A tyrosine on a helix of the target, a bacterial RmuC-domain protein, lay against the first and second strands of a 65-residue minibinder, offering both a packing surface and a backbone hydrogen bond.

Target: MTQKKILYAKKDFVSDVKKHISDIAKKYILPEERTMDFALMYIPSESVYYEIANNQPLMDMSRDSRVYPVSPNTLYAHLQVLLLSFQGKELEEQSREVFRLLRAMQKDYEKIDEAIGTLGKHVTNAYNSMSTVATNVSQLGQKLDRTKKISAPEK

Starting binder: MNVLVIQFRRLPDGTLEIRVTPLADDDPDSTDTIYVYRDDDGNTVIRVEDDDGNEVEFVFKRRRQ

Predicted starting complex, target first:
């Protein structure tokens, strides 16, 4: 009985991962919208990532679909390579600074068991606090819309 | 399992756009966007924006050459 549940859960897992890879390839790799020809599939659990990485058929499908699984630990390496590729060599002296940011994000992601969606909530909660102030001061919260910056902590 | 999709696009002005979307939600309104670009002073700017237009910027000053 327990072994049947484990076997069924394993088959469900592989099927779910295949469906995710297929969905990402169809919905999120859109060259006509000028996306790149690949996407990352971020898996917040290292143990789940290792199960995918140790399944050669899943990794073969991943490679063929250009959907690359990443864990919190490997996300950084992928981002570093991608940033160099997109920003060109002139941005190498600035990649250390982007690297520190990505390392900080990776550490936050490592703390997040349930919580890249919760990161979106943290941004929303920070905005709600700021939005409460902005709503009280100005209905023109978009006076500095997406073309202007809002101060961030220096360093 | 909560899987995130990370997409990349180079905008015409050279900005790198990174979109982060929860796949299990299947809701594009959950997409957060990260923009990475260089401002007029040569600083690297990372701007994080959610679908509601909330945004935070991090400015990393240019090192002197």
């Amino acid at each position: 009985m327990t072994q049947k549940k484990i076997l069924y859960a394993k088959k469900d897992f592989v099927s779910d991962v295949k469906k995710h890879i297929s969905d990402i390839a169809k919905k999120y790799i859109l060259p006509e919208e000028r996306t790149m020809d690949f996407a990352l599939m971020y898996i917040p659990s290292e143990s789940v990532y290792y199960e995918i990485a140790n399944n050669q058929p899943l990794m073969d499908m991943s490679r063929d679909s250009r959907v690359y699984p990443v864990s919190p630990n490997t996300l950084y390496a992928h981002l570093q390579v991608l940033l160099l590729s997109f920003q060109g060599k002139e941005l190498e002296e600035q990649s250390r600074e982007v690297f520190r940011l990505l390392r900080a994000m990776q550490k936050d992601y490592e703390k997040i068991d349930e919580a890249i969606g919760t990161l979106g909530k943290h941004v929303t909660n920070a905005y709600n606090s700021m939005s409460t102030v902005a709503t009280n001061v100005s209905q023109l919260g978009q006076k500095l819309d997406r073309t202007k910056k809002i101060s961030a902590p220096e360093k | 399992m909560n899987v995130l999709v990370i997409q990349f696009r180079r905008l015409p002005d050279g900005t790198l756009e990174i979109r982060v979307t929860p796949l299990a939600d299947d809701d594009p309104d959950s997409t957060d966007t990260i923009y990475v670009y260089r401002d007029d002073d040569g600083n690297t700017v990372i701007r994080v924006e959610d679908d509601d237009g909330n945004e935070v910027e991090f400015v990393f000053k240019r090192r002197r050459q």

All structures here were computer models, and the effects on binding were predicted from them, not measured.

That tyrosine was the target's Tyr28. Alongside it ran the binder's first strand, whose Leu4, Ile6 and Phe8 paired backbone to backbone with the target's Tyr42, Leu40 and Met36. Binder Phe8 also reached into a hydrophobic pocket lined by target Met36, Phe38, Leu40, Leu79 and Leu82.

## Trial 1: the first strand

V3Y+R10P improved the modelled interface. Binder Val3 had touched target Met41, whereas the larger Tyr3 also reached His20 and Ile43. Binder Pro10 gave up arginine's hydrogen bond to the target's Phe86 backbone but rested against Met36 and Phe86. Broader packing probably helped, although the pose moved and neither swap was tested alone. Both entered the working design.

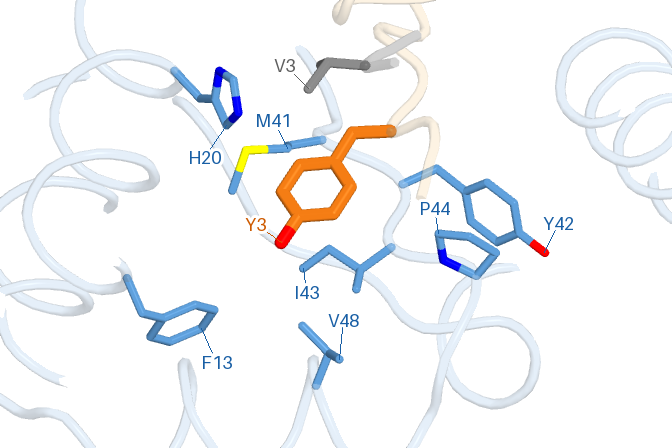
V3Y near target His20, Met41 and Ile43, with the old side chain gray, the new one orange and target residues blue. Throughout, dashed lines are the polar contacts of just the one model drawn; the discussion ignores those that don't recur across predictions.

## Trial 2: strands and a loop

With V20A+L23G+D26K+F58M, the modelled interface held about level. Shortening binder residues 20 and 23 thinned the packing on target Leu102, Met105 and Tyr109, and on His20 and Ile24. Binder Lys26 formed a salt bridge with target Asp113, and Met58 met target Leu101 instead of Tyr127. Gains and losses may have cancelled, and the swaps were not kept.

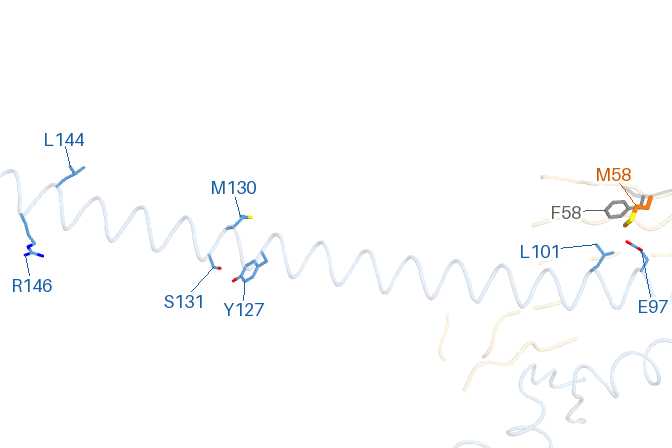
F58M with target Glu97, Leu101 and Tyr127.

## Trial 3: polar and aliphatic positions

The modelled interface improved with N2H+L23K+V36I+V59I. Binder Lys23 exchanged leucine's packing on target His20 and Ile24 for a hydrogen bond to Tyr28, and in the shifted pose binder Tyr3 bonded to His20. These gains perhaps outweighed the loss of binder Asn2's hydrogen bonds to target Gln106 and Tyr109. Binder Ile36 stayed on target Leu91, while Ile59 lost valine's contact with target Lys149. All four swaps were carried forward.

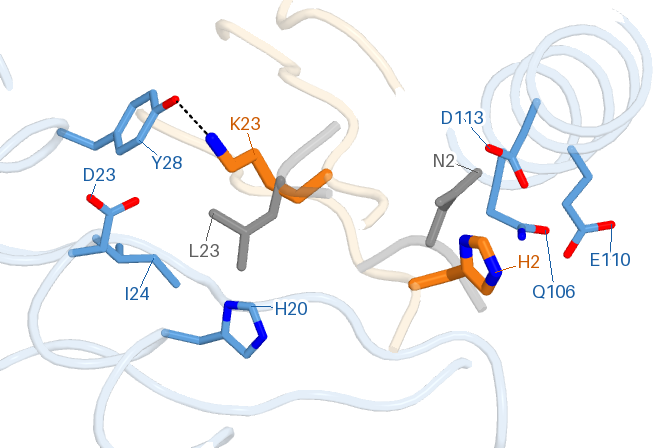
N2H and L23K with target His20, Tyr28, Gln106 and Asp113.

## Trial 4: three rings and a valine

Under Q7H+P10Y+K23V+D27H, the modelled interface deteriorated sharply. Binder His7 still lay on target Tyr28, but the hydrogen bonds that Gln7 and Lys23 had made to that residue disappeared, a plausible cause. Binder Tyr10 reached only proline's partners, target Met36 and Phe86. The working design stood.

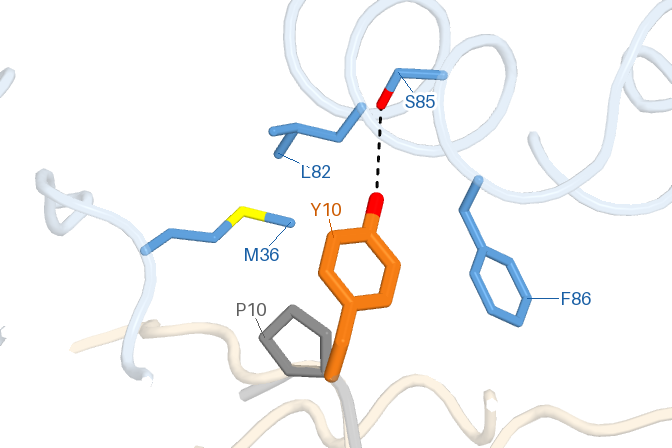
P10Y beside target Met36 and Phe86, with the old binder laid onto the new pose.

## Trial 5: position 10 and two charges

P10W+A24V+D25N+R38L made the modelled interface deteriorate greatly and was dropped. Neutral Leu38 could not replace the salt bridge from binder Arg38 to target Glu90, and binder Trp10 found no new partners for its bulk. Binder Val24 settled against target Asp113, but hydrogen bonds to target Gln87 and Tyr28 lapsed elsewhere. The polar losses may have been responsible.

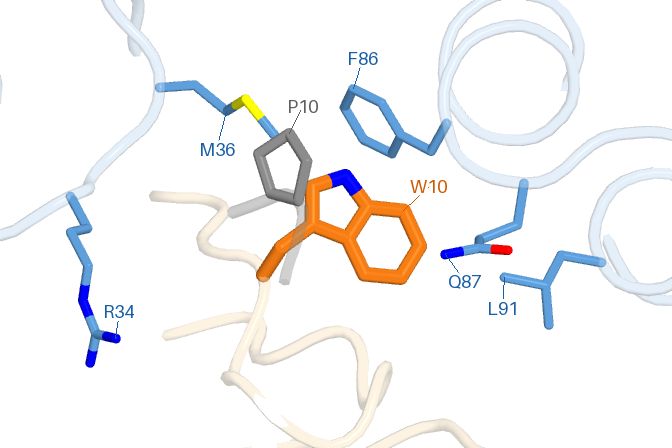
P10W among target Met36, Phe86 and Gln87.

## Trial 6: the periphery

After R19E+D27N+P28A+T44A, the modelled interface deteriorated, so nothing was kept. Binder Arg19 had only grazed target Glu33, Pro28 had no lasting contact, and Ala44 still touched target Gln94. Binder Asn27 even removed a negative charge near target Asp113. The contacts did not explain the decline.

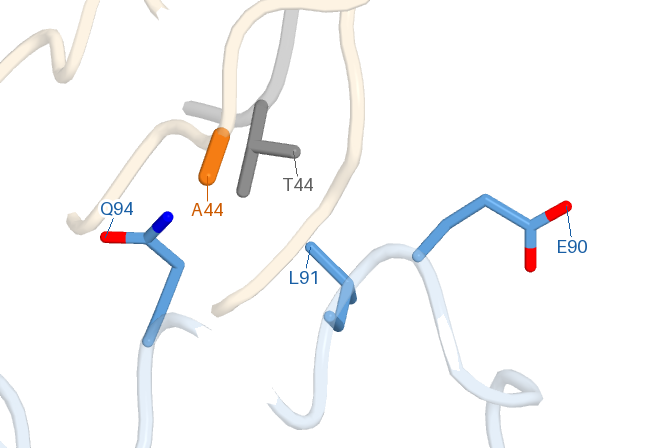
T44A near target Glu90, Leu91 and Gln94.

## Trial 7: around the pocket

A large deterioration of the modelled interface followed I6L+F8L+R9M+L16N. Backbone pairing survived, but binder Leu8 no longer reached target Leu40, Leu79, Leu82 or Phe86, suggesting an underfilled pocket. In the binder, polar Asn16 also let go of target Phe86, Met9 lost the hydrogen bond to target Glu33, and Leu6 moved from target Leu102 to Leu40 and Tyr42. The set was discarded.

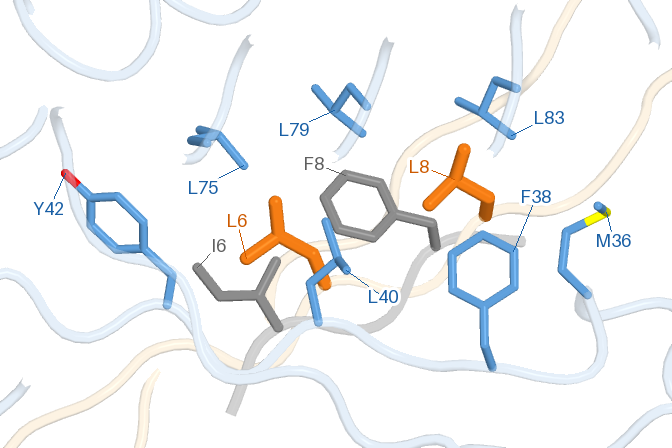
F8L and I6L with target Phe38, Leu40, Tyr42 and Leu79, the old binder superimposed on the new pose.

## Trial 8: scattered positions

The modelled interface deteriorated with R9M+P22D+D25G+F60L, leaving the working design unchanged. Binder Met9 stayed against target Arg34 and Thr35 but could not donate arginine's hydrogen bond to the Glu33 backbone. Binder Asp22 lost proline's contact with target Tyr109, and Leu60 kept target Gln94 but not Glu97. These small losses probably added up.

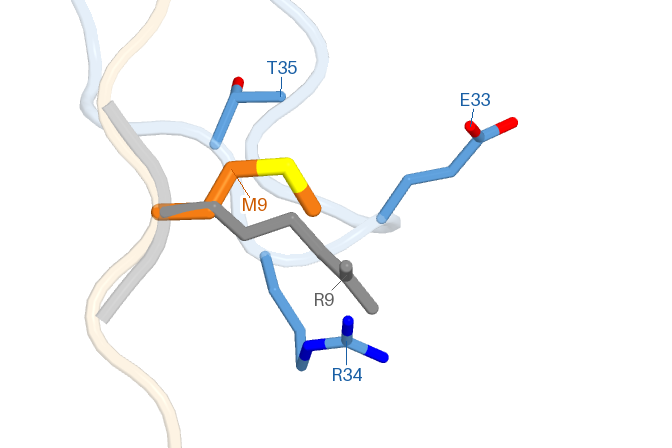
R9M beside target Glu33, Arg34 and Thr35, with the old binder overlaid on the new pose.

## Trial 9: both ends of the chain

M1V+V5I+R38N+R62N caused the modelled interface to deteriorate and was set aside. The binder's long Met1 had reached target Val17, Met41 and Ile43, whereas Val1 found no stable partner. Binder Asn38 lost the salt bridge to target Glu90, and either loss could have mattered. Binder Ile5 retained valine's contacts with target Ile24 and Tyr28.

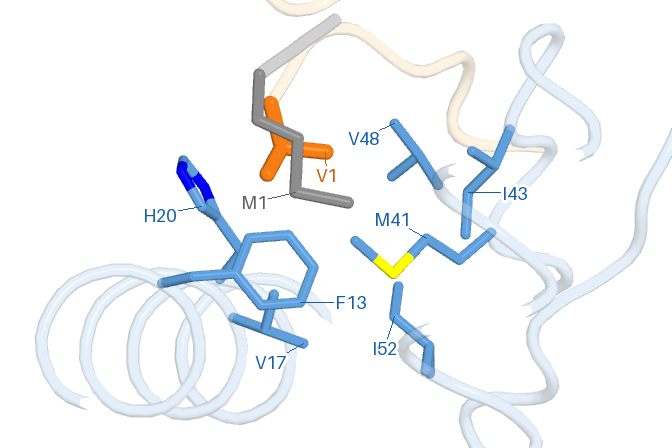
M1V near target Val17, Met41 and Ile43.

## Trial 10: aromatics and acids

With Y3W+D27F+D32E+R62L, the modelled interface deteriorated markedly. Binder Trp3 covered much of tyrosine's patch but lacked its hydrogen bond to target His20, and binder Met1 left target Met41 and Ile43. Binder Glu32 lost aspartate's bond to target Tyr109. New contacts, including binder Phe27 on target Tyr109 and Ile112, apparently did not compensate. None of the swaps was retained.

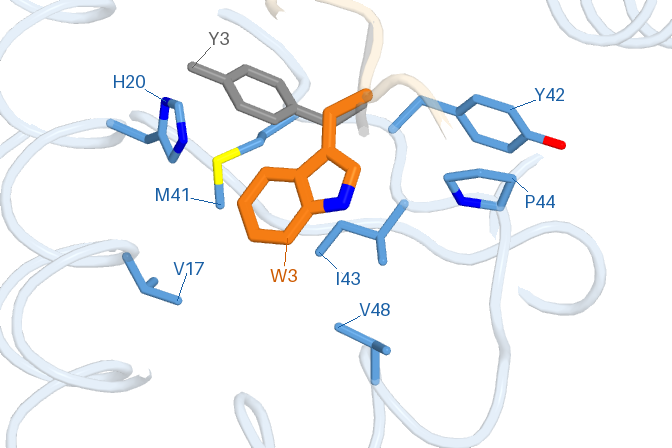
Y3W among target Val17, His20, Met41 and Ile43.

## Trial 11: positions 1 and 22

M1L+P22N led the modelled interface to deteriorate and was not adopted. Although still hydrophobic, binder Leu1 lay on target His20 instead of Val17, Met41 and Ile43. Binder Asn22 left target Tyr109, as did binder Leu4, Val20 and Asp32 in the altered pose. Uncovering that ring may have been costly.

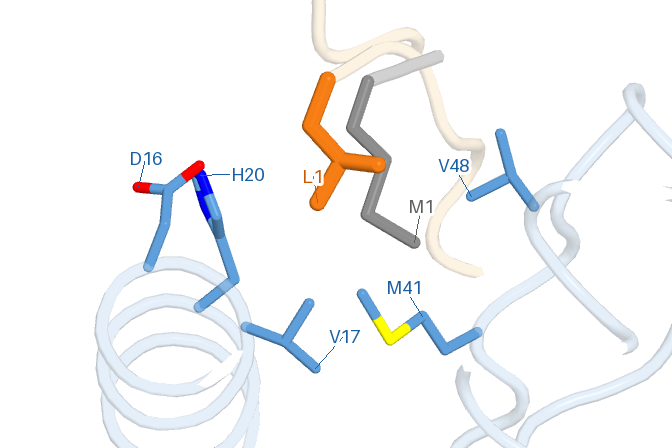
M1L with target Val17, His20 and Met41, the old binder placed on the new pose.

## Trial 12: positions 7 and 24

The modelled interface deteriorated steeply under Q7F+A24Q. Binder Phe7 touched target Tyr28 and Thr35, but its ring could not bond to the Tyr28 backbone, and binder Lys23 lost its bond to Tyr28 too. Binder Ala24 had hardly touched the target, so, as in trial 4, the missing hydrogen bonds seemed the likelier cause. Neither swap was kept.

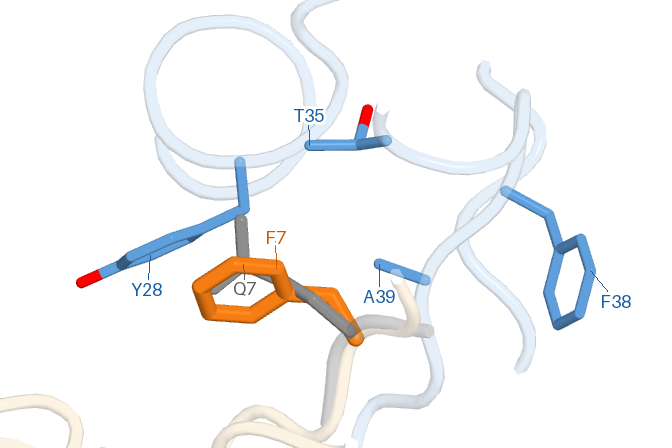
Q7F beside target Tyr28 and Thr35.

## Trial 13: isomers, an arginine and a proline

L4I+I6L+K23R+I46P brought a severe deterioration of the modelled interface and was rejected. Binder Ile4 and Leu6 preserved their backbone pairing and packing. Binder Arg23, however, traded the bond to target Tyr28 for a place near the positively charged Lys27. Proline, lacking a backbone amide hydrogen, may also have disturbed the binder's fourth strand.

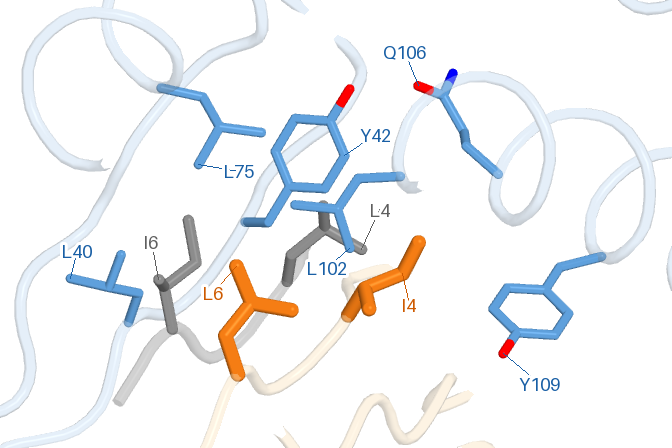
L4I and I6L with target Leu40, Tyr42, Leu102 and Tyr109.

## Trial 14: three strands

With F8A+P10T+K23R+I46F, the modelled interface deteriorated drastically, and the working design remained. The binder could not be placed reliably, so its new contacts were unknown. Removing the ring of binder Phe8 from its pocket was a reasonable suspect, though the other swaps could have contributed.

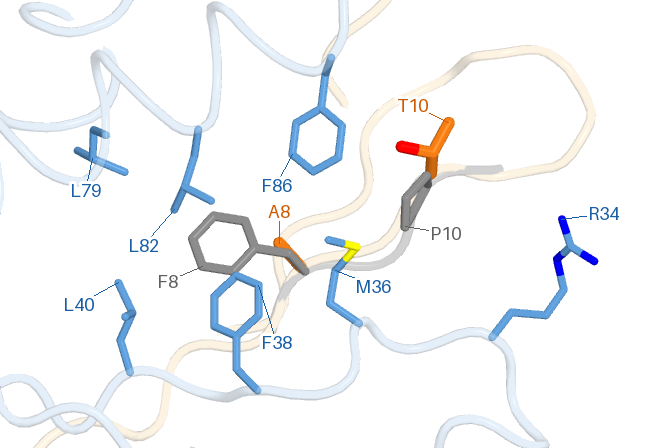
F8A and P10T near target Met36, Phe38 and Phe86, with the variant laid onto the earlier design's pose.

## Trial 15: the third and fourth strands

R38Y+T44F made the modelled interface deteriorate and went no further. Binder Tyr38 leaned on target Leu91 instead of pairing with Glu90, while binder Phe44 simply stayed on target Gln94. Aromatic packing seemed a poor substitute for the salt bridge.

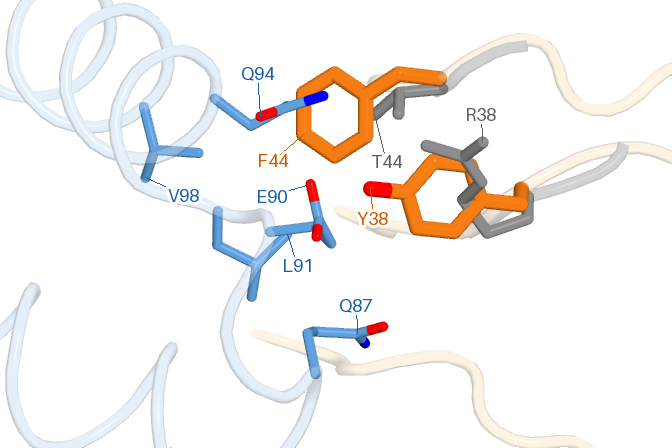
R38Y and T44F with target Glu90, Leu91 and Gln94, the old binder aligned to the new pose.

## Trial 16: the second strand

The modelled interface deteriorated heavily after L16V+R19F. Binder Val16 kept target Phe86 and gained a backbone hydrogen bond to Gln94, while Phe19 lost only a glancing contact with target Glu33. These local changes explained little, but the pose shifted and binder Met1, Tyr3 and Leu4 all lost packing, which may have mattered more. Both swaps were dropped.

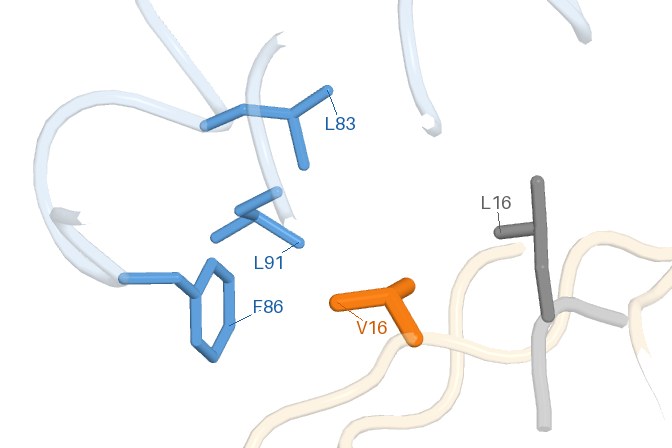
L16V near target Leu83, Phe86 and Leu91, with the old binder set onto the new pose.

## The final design

The best design came from trial 3 and carried N2H+V3Y+R10P+L23K+V36I+V59I. Its modelled interface was greatly improved over the start and was predicted with confidence.

Final binder: MHYLVIQFRPLPDGTLEIRVTPKADDDPDSTDTIYIYRDDDGNTVIRVEDDDGNEVEFIFKRRRQ

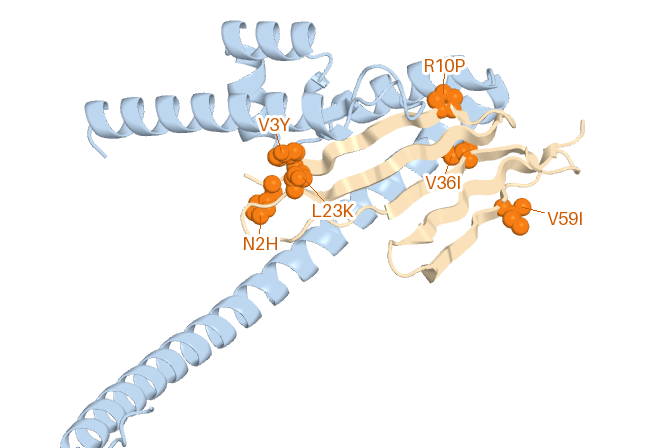
The whole final complex, with the target pale blue, the binder pale orange and side chains that differ from the start as orange spheres.

## What this target wants

The predictions favored a binder strand paired through positions 4, 6 and 8 with target Tyr42, Leu40 and Met36. Along it, they preferred a long methionine at 1, a tyrosine at 3 that both packed and bonded to target His20, a pocket-filling phenylalanine at 8 and a compact proline at 10. Nonpolar binder Leu16 and Pro22 covered target Phe86 and Tyr109.

Around that core, the models favored specific polar partners: binder Gln7 and Lys23 for target Tyr28, Arg9 for the target's Glu33 backbone, and Arg38 for target Glu90. They argued against shrinking positions 1 or 8, trading those polar partners for hydrophobic bulk, or putting arginine at 23 near target Lys27. Because every swap came with others, each of these preferences remains an inference.